Redesigning a nanobody against a B30.2/SPRY domain

The target was a B30.2/SPRY domain-containing protein from Neognathae: MCIRDSPYPAANVTLDPSTAHPNLRISEDLREARGHLRAQDVEDSPRRFDYEPCVLGRGGFTSGRHFWDVDVGQGGVWALGVARASVRRKGPLSPGPKEGVWALEAFHSLASPRASARPSPVPSRIRVSLDYEGARVAFYGAADEVPLLVYSRASFGGERLLPWFKLGMGARLQDVHRALPSEEQPRGGQLVAPLDWVGFGFPLRICP

The starting nanobody, numbered sequentially rather than by an antibody scheme, was: EVQLVESGGGLVQAGGSLRLSCVASGIKVKYSALAWYRQPPGNERDWVATIFFSNLAYADSVKGRFTVSRDNAKNTLYLQMNSLEPEDTATYYCWDLSYKIWGQGTLVTVSS

Every structure and outcome here is a computed prediction, and none has been checked by measurement.

We begin with Y99N, in the binder's CDR3 loop, which ranked worse than its parent, the best design so far. Tyr99 had rested against the target's Arg38. Asparagine hydrogen-bonded to that arginine instead, while the binder's neighbouring Ser98 lost one of its own bonds to it. The new bond apparently could not make up for the ring, and the starting design remained the parent.

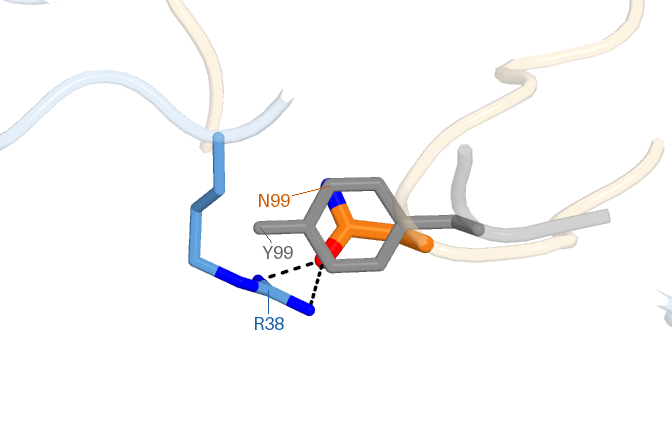
Y99N beside target Arg38, with the old side chain in gray, the new one in orange and target residues in blue. Throughout, dashed lines are the polar contacts of just the one model drawn; the text follows the consensus of the predictions, so the two can differ.

Round two moved one place along CDR3 with S98D, and the modelled interface deteriorated. Serine had made hydrogen bonds to the target's Arg38, including one through the backbone. Aspartate formed a salt bridge there and also touched target Leu37, but the binder shifted and its Trp95 left target Pro186. Pairing opposite charges seemingly did not repay what was disturbed.

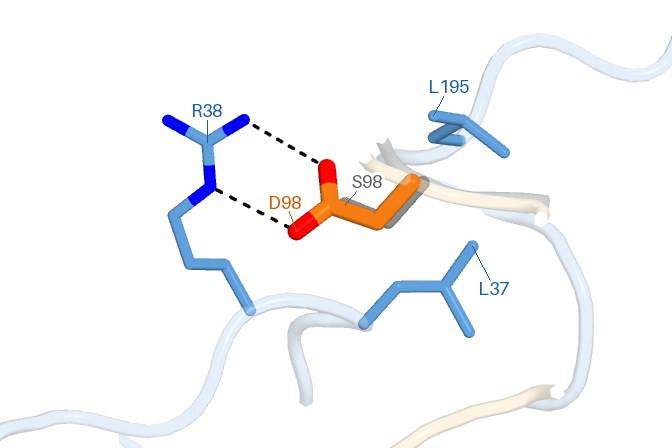
S98D with target Leu37, Arg38 and Leu195.

Next came K30E in CDR1, which was predicted to destabilize the complex severely. Lys30 had formed a salt bridge with the target's Asp50. With glutamate there, the binder could not be placed reliably, so we have no new contacts to read. The likely trouble was that an attraction had become a repulsion between two acids.

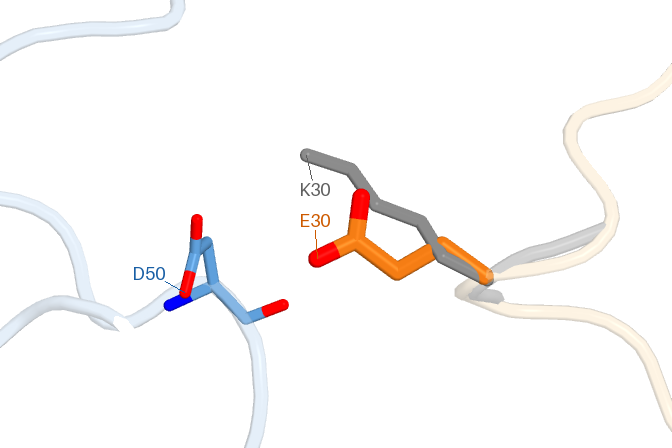
K30E near target Asp50, with the variant laid onto the parent's pose.

Round four returned to CDR3 with Y99G, and the variant was predicted to bind worse. Having no side chain, glycine only grazed the target's Arg38, where tyrosine had packed. As the binder moved, its Phe52 reached target Val198, but its Ser98 lost the backbone hydrogen bond to Arg38 and its Trp95 lost target Pro186. The ring may have helped hold the loop in place.

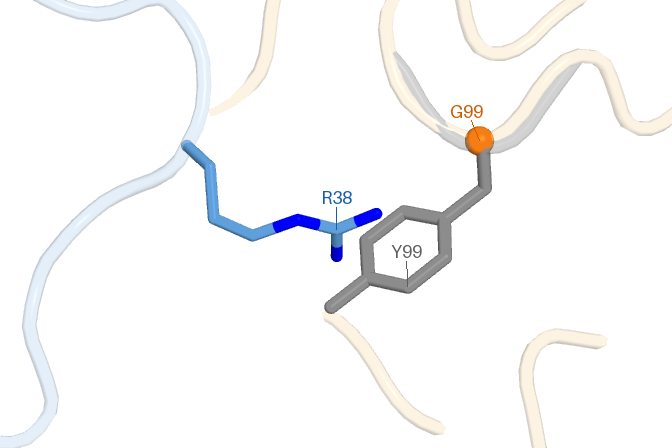
Y99G near target Arg38, with the parent laid onto the new pose.

With L97F, also in CDR3, the ranking was essentially unchanged. Leu97 had no consistent partner, whereas phenylalanine lay against a hydrophobic patch on the target, made of Leu195, Trp197 and Val198. The pose shifted, however, and binder Trp95 again parted from target Pro186. Gain and loss may have cancelled, and the parent kept its leucine.

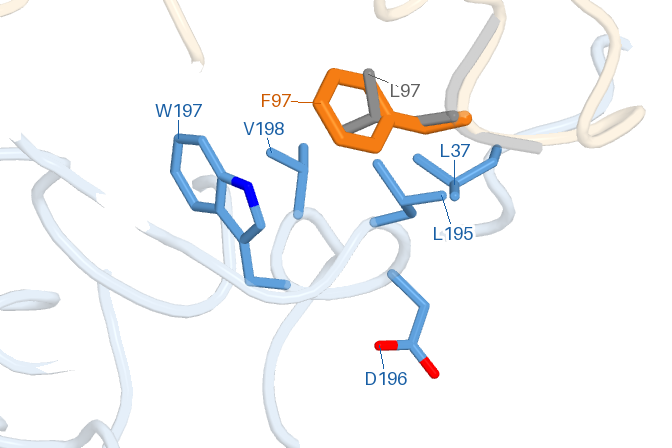
L97F near target Leu195, Trp197 and Val198, with the parent laid onto the new pose.

In round six, F53Y added a hydroxyl to a ring in CDR2, and the modelled interaction got weaker. Phe53 had touched the target's His21, Asn23, Pro53 and Phe200. Tyrosine stayed against His21 and Asn23 and hydrogen-bonded to both, but gave up the two nonpolar partners. The accompanying shift also cost the binder its Trp95 packing and a Ser98 hydrogen bond, which suggests a poor trade overall.

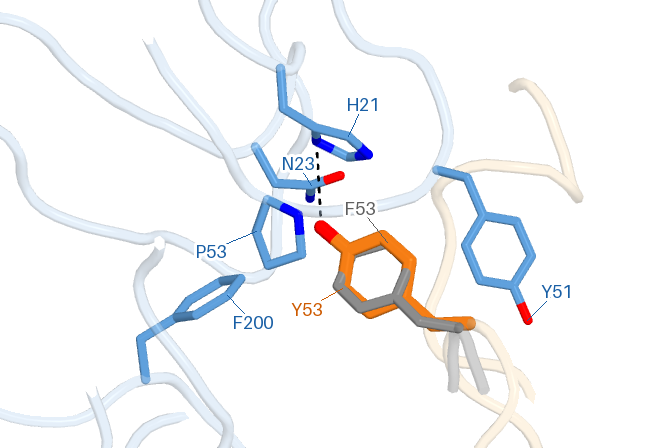
F53Y among target His21, Asn23, Tyr51, Pro53 and Phe200.

The next swap, K30Y in CDR1, ranked far worse. It removed the lysine that had paired with the target's Asp50, and no dependable binding pose emerged. Notice that tyrosine is neutral, so repulsion cannot explain both results at this position. What the two swaps shared was the loss of the positive charge, which probably anchored this loop.

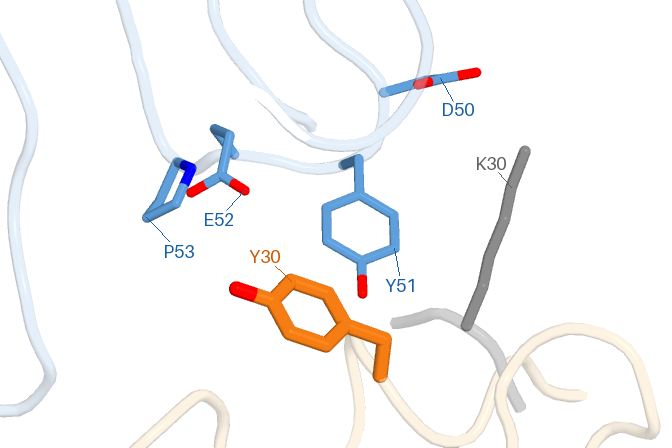
K30Y with target Asp50, Tyr51, Glu52 and Pro53.

Round eight tried K100Y in CDR3, and it was predicted to destabilize the complex. Lysine had only brushed the target's Glu184, and tyrosine made similarly faint contact with Glu184 and Leu180. Those contacts explain little. The cost may have been indirect, since in the shifted binder Trp95 left target Pro186, and Ser98 exchanged a hydrogen bond to target Arg38 for simple packing.

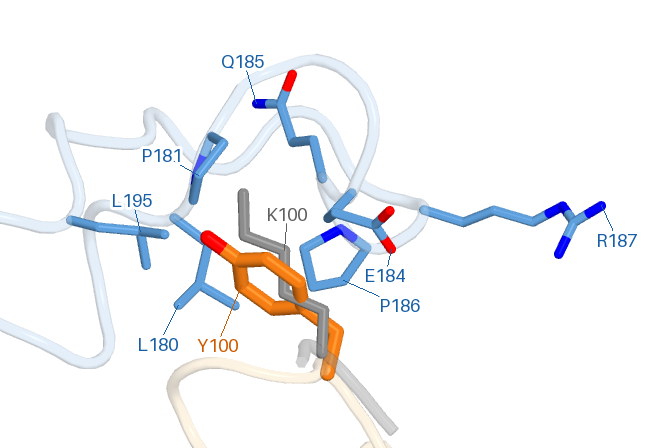
K100Y near target Leu180, Glu184 and Pro186.

Then came S98A, again in CDR3, and the modelled interface improved. Alanine gave up serine's side-chain hydrogen bond to the target's Arg38, but kept the backbone one and, with a shift in pose, nestled against target Leu37 and Arg38. A methyl group plausibly suited the leucine and the hydrocarbon stem of the arginine better than a hydroxyl did. This variant became the parent.

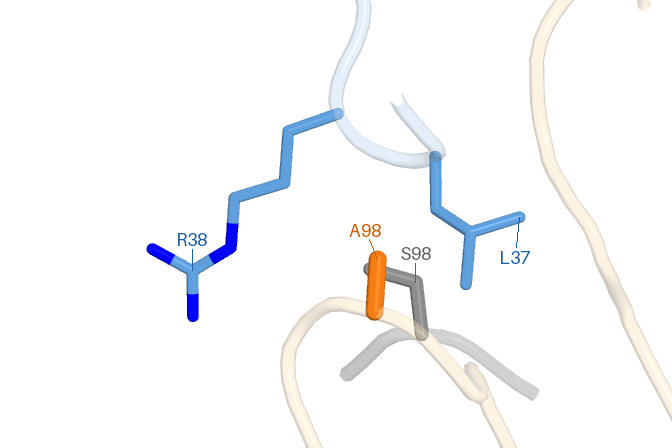
S98A beside target Leu37 and Arg38.

On that background, Y31D in CDR1 was predicted to bind worse. Tyr31 had lain among the target's His21, Pro22, Ala39 and Asp50. Aspartate kept Ala39 and a backbone hydrogen bond to target Asn23, and bonded to His21, but lost the remaining packing. The binder's Lys30 also exchanged its salt bridge for a hydrogen bond to the Asp50 backbone. These losses seem to have outweighed a new contact between binder Asn55 and target Met169.

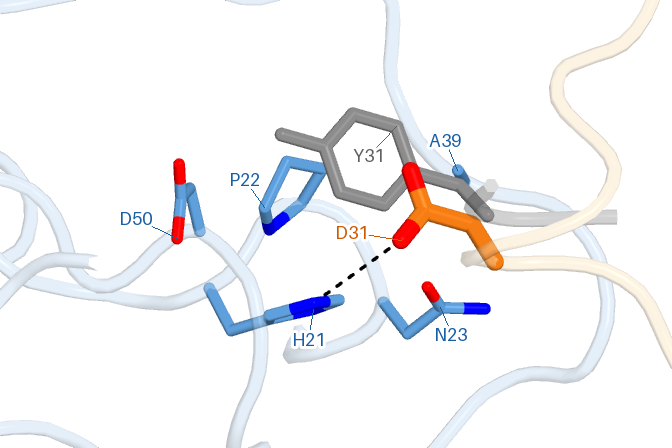
Y31D among target His21, Pro22, Asn23, Ala39 and Asp50.

Round eleven brought S54R in CDR2, a swap predicted to stabilize the complex. Serine had scarcely reached the target's Tyr51. The longer arginine leaned on that ring and formed a salt bridge with target Glu52, although it also approached the positive charge of target Lys166. As the binder adjusted, its Phe52 gained target Val198 and its Phe53 regained target Pro53. Both the direct and the indirect contacts may have helped, and Arg54 joined Ala98 in the parent.

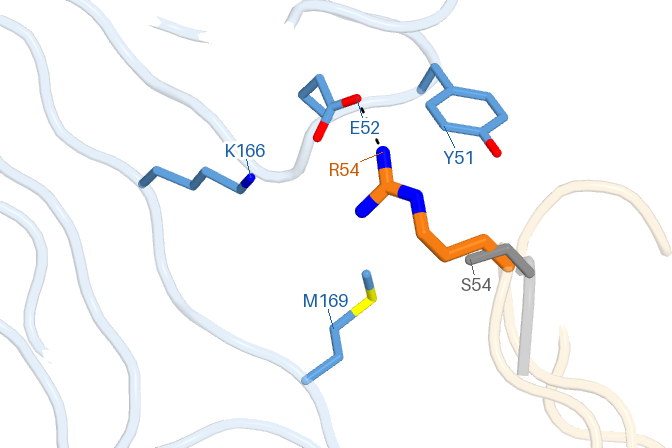
S54R with target Tyr51, Glu52, Lys166 and Met169.

Back in CDR3, Y99S made the modelled interaction weaker. Serine hardly met the target's Arg38, against which tyrosine had rested, and binder Ala98 lost its backbone hydrogen bond to that residue. So asparagine, glycine and serine had each cost both the packing and a hydrogen bond next door, which supports the idea that the ring braced this loop.

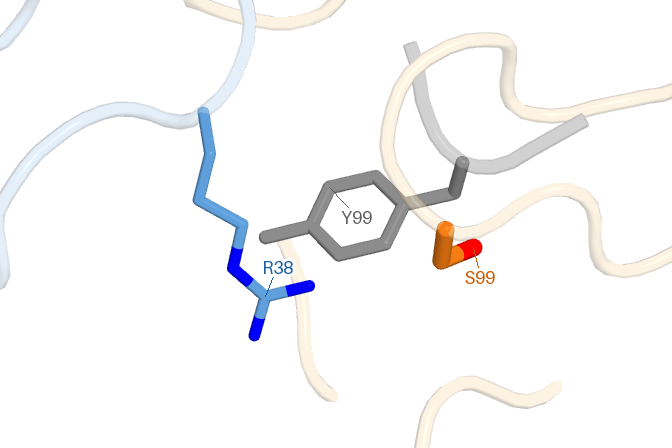
Y99S beside target Arg38.

In round thirteen the swap was A98Q, and the modelled interface deteriorated sharply. Alanine had sat against the target's Leu37 and Arg38, with a backbone hydrogen bond to the latter. The glutamine variant gave no trustworthy pose, so we can only infer that its longer, polar side chain did not fit where CDR3 met the target.

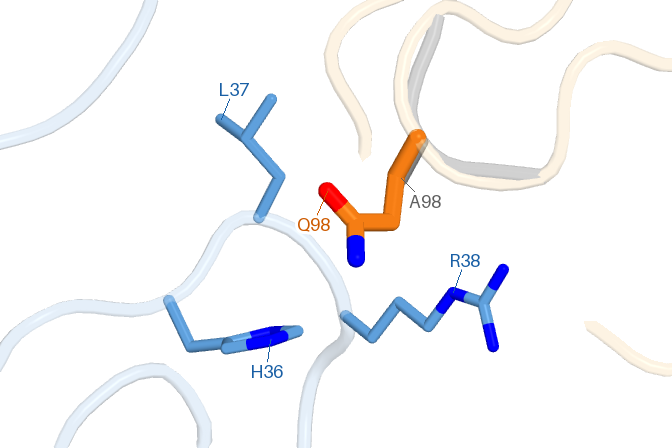
A98Q near target His36, Leu37 and Arg38, with the variant laid onto the parent's pose.

At the same position, A98W was predicted to bind far worse. Alanine's close fit against target Leu37 and Arg38 again gave way to an uncertain placement of the binder. Since tryptophan is largely nonpolar and glutamine is polar, bulk looked like the common problem.

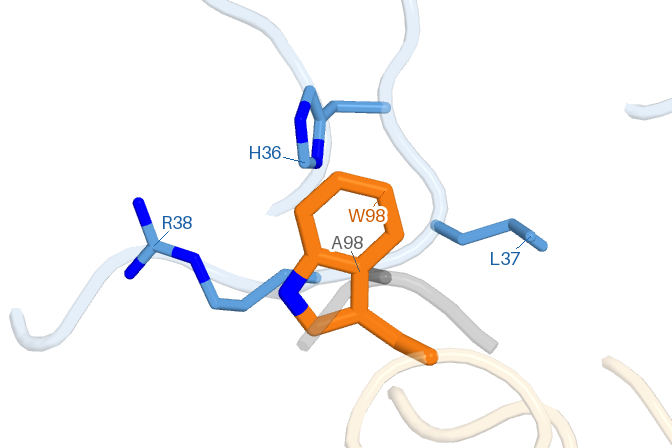
A98W with target His36, Leu37 and Arg38.

Round fifteen tried A98R, which ranked far below the parent. The binder adopted a different pose altogether. Instead of meeting the target's Leu37 and Arg38, arginine hydrogen-bonded to the backbone of target Ser120 and Val122 and lay along Pro121 to Pro123. Those contacts are best read as a sign that the original site could not accommodate it, and Ala98 stayed.

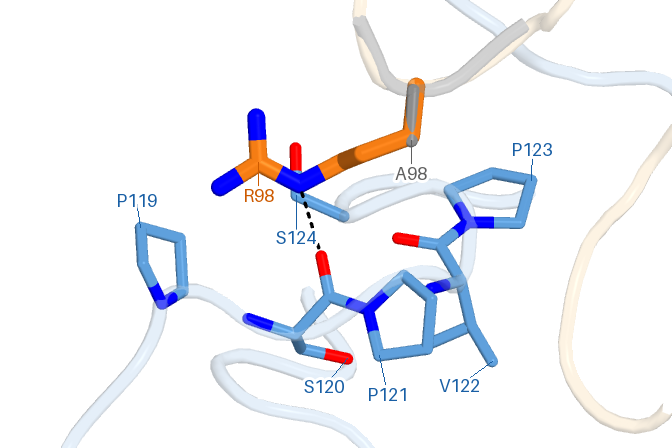
A98R near target Ser120, Pro121, Val122 and Pro123, with the parent laid onto the new pose.

With F52Q, in CDR2, the modelled interaction weakened. Phe52 had been surrounded by the target's Leu37, Met169, Val198 and Phe200. Glutamine retained only Met169 from that group and picked up target Trp197, while binder Phe53 slipped off target Pro53. A flexible amide was presumably a poor substitute for a ring in such hydrophobic surroundings.

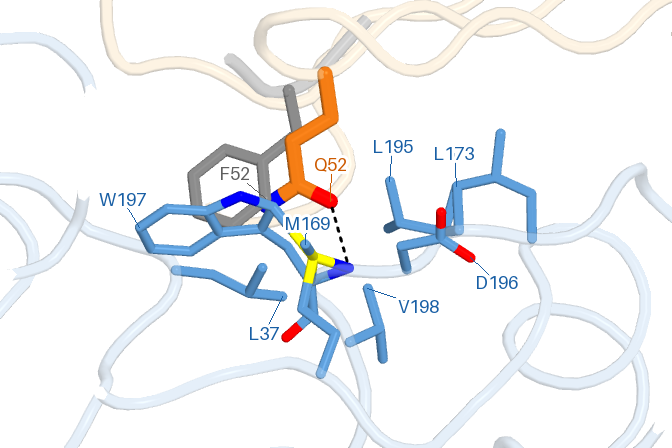
F52Q among target Leu37, Met169, Trp197 and Val198.

Round seventeen changed the next CDR2 residue with F53W, and the design was predicted to bind better. In the parent, Phe53 had touched the target's His21, Asn23, Pro53 and Met169. Tryptophan kept the latter two, settled against target Tyr51 and hydrogen-bonded to its backbone. Unlike tyrosine earlier, it added a polar bond while holding on to Pro53, which may explain the difference. The swap was kept, even though binder Arg54 lost both its Tyr51 contact and its salt bridge to target Glu52.

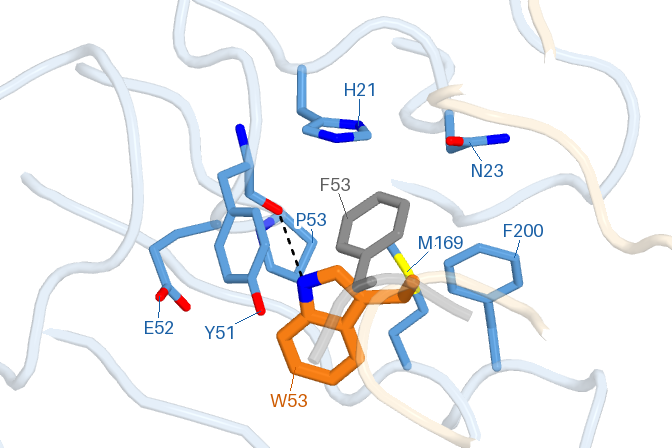
F53W with target His21, Asn23, Tyr51, Pro53 and Met169.

That made the best design the one carrying S98A, S54R and F53W, which ranked far better than the start and had a confidently predicted interface: EVQLVESGGGLVQAGGSLRLSCVASGIKVKYSALAWYRQPPGNERDWVATIFWRNLAYADSVKGRFTVSRDNAKNTLYLQMNSLEPEDTATYYCWDLAYKIWGQGTLVTVSS

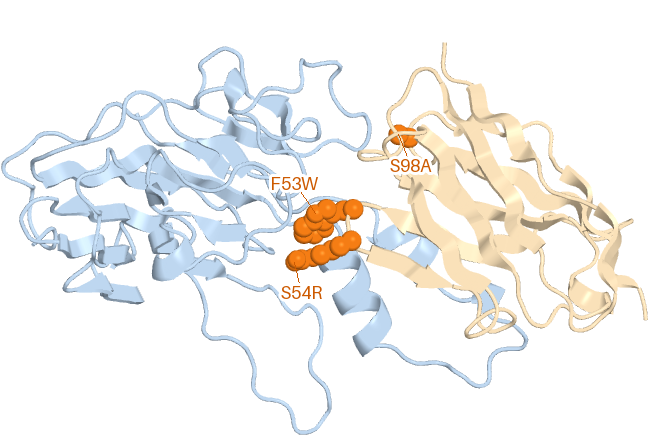
The whole final complex, with the target in pale blue, the binder in pale orange and the side chains changed by F53W, S54R and S98A as orange spheres.

So what did this target want from a binder? In CDR1, the predictions favored a positive charge, Lys30, opposite the target's Asp50, and an aromatic Tyr31 spread across target His21, Pro22 and Ala39. In CDR2 they favored large rings, with Phe52 in the hydrophobic patch around target Leu37, Met169 and Phe200, and Trp53 combining packing with a hydrogen bond to the backbone of target Tyr51. Arginine was preferred to serine at binder position 54, though its salt bridge did not survive into the final model, so its role there remained uncertain.

In CDR3, the predictions favored a small, nonpolar Ala98 with its backbone hydrogen bond to target Arg38 intact, and the ring of Tyr99 beside it. The binder's Trp47, Asn55, Ala57 and Leu97 completed the interface against target Pro194, Trp197 and Val198. The changes most strongly disfavored were removing the charge at binder position 30 and adding bulk at 98. Replacing the rings at 31, 52 or 99 with small or polar residues was also disfavored, and a new hydrogen bond or salt bridge was no guarantee of a better predicted complex.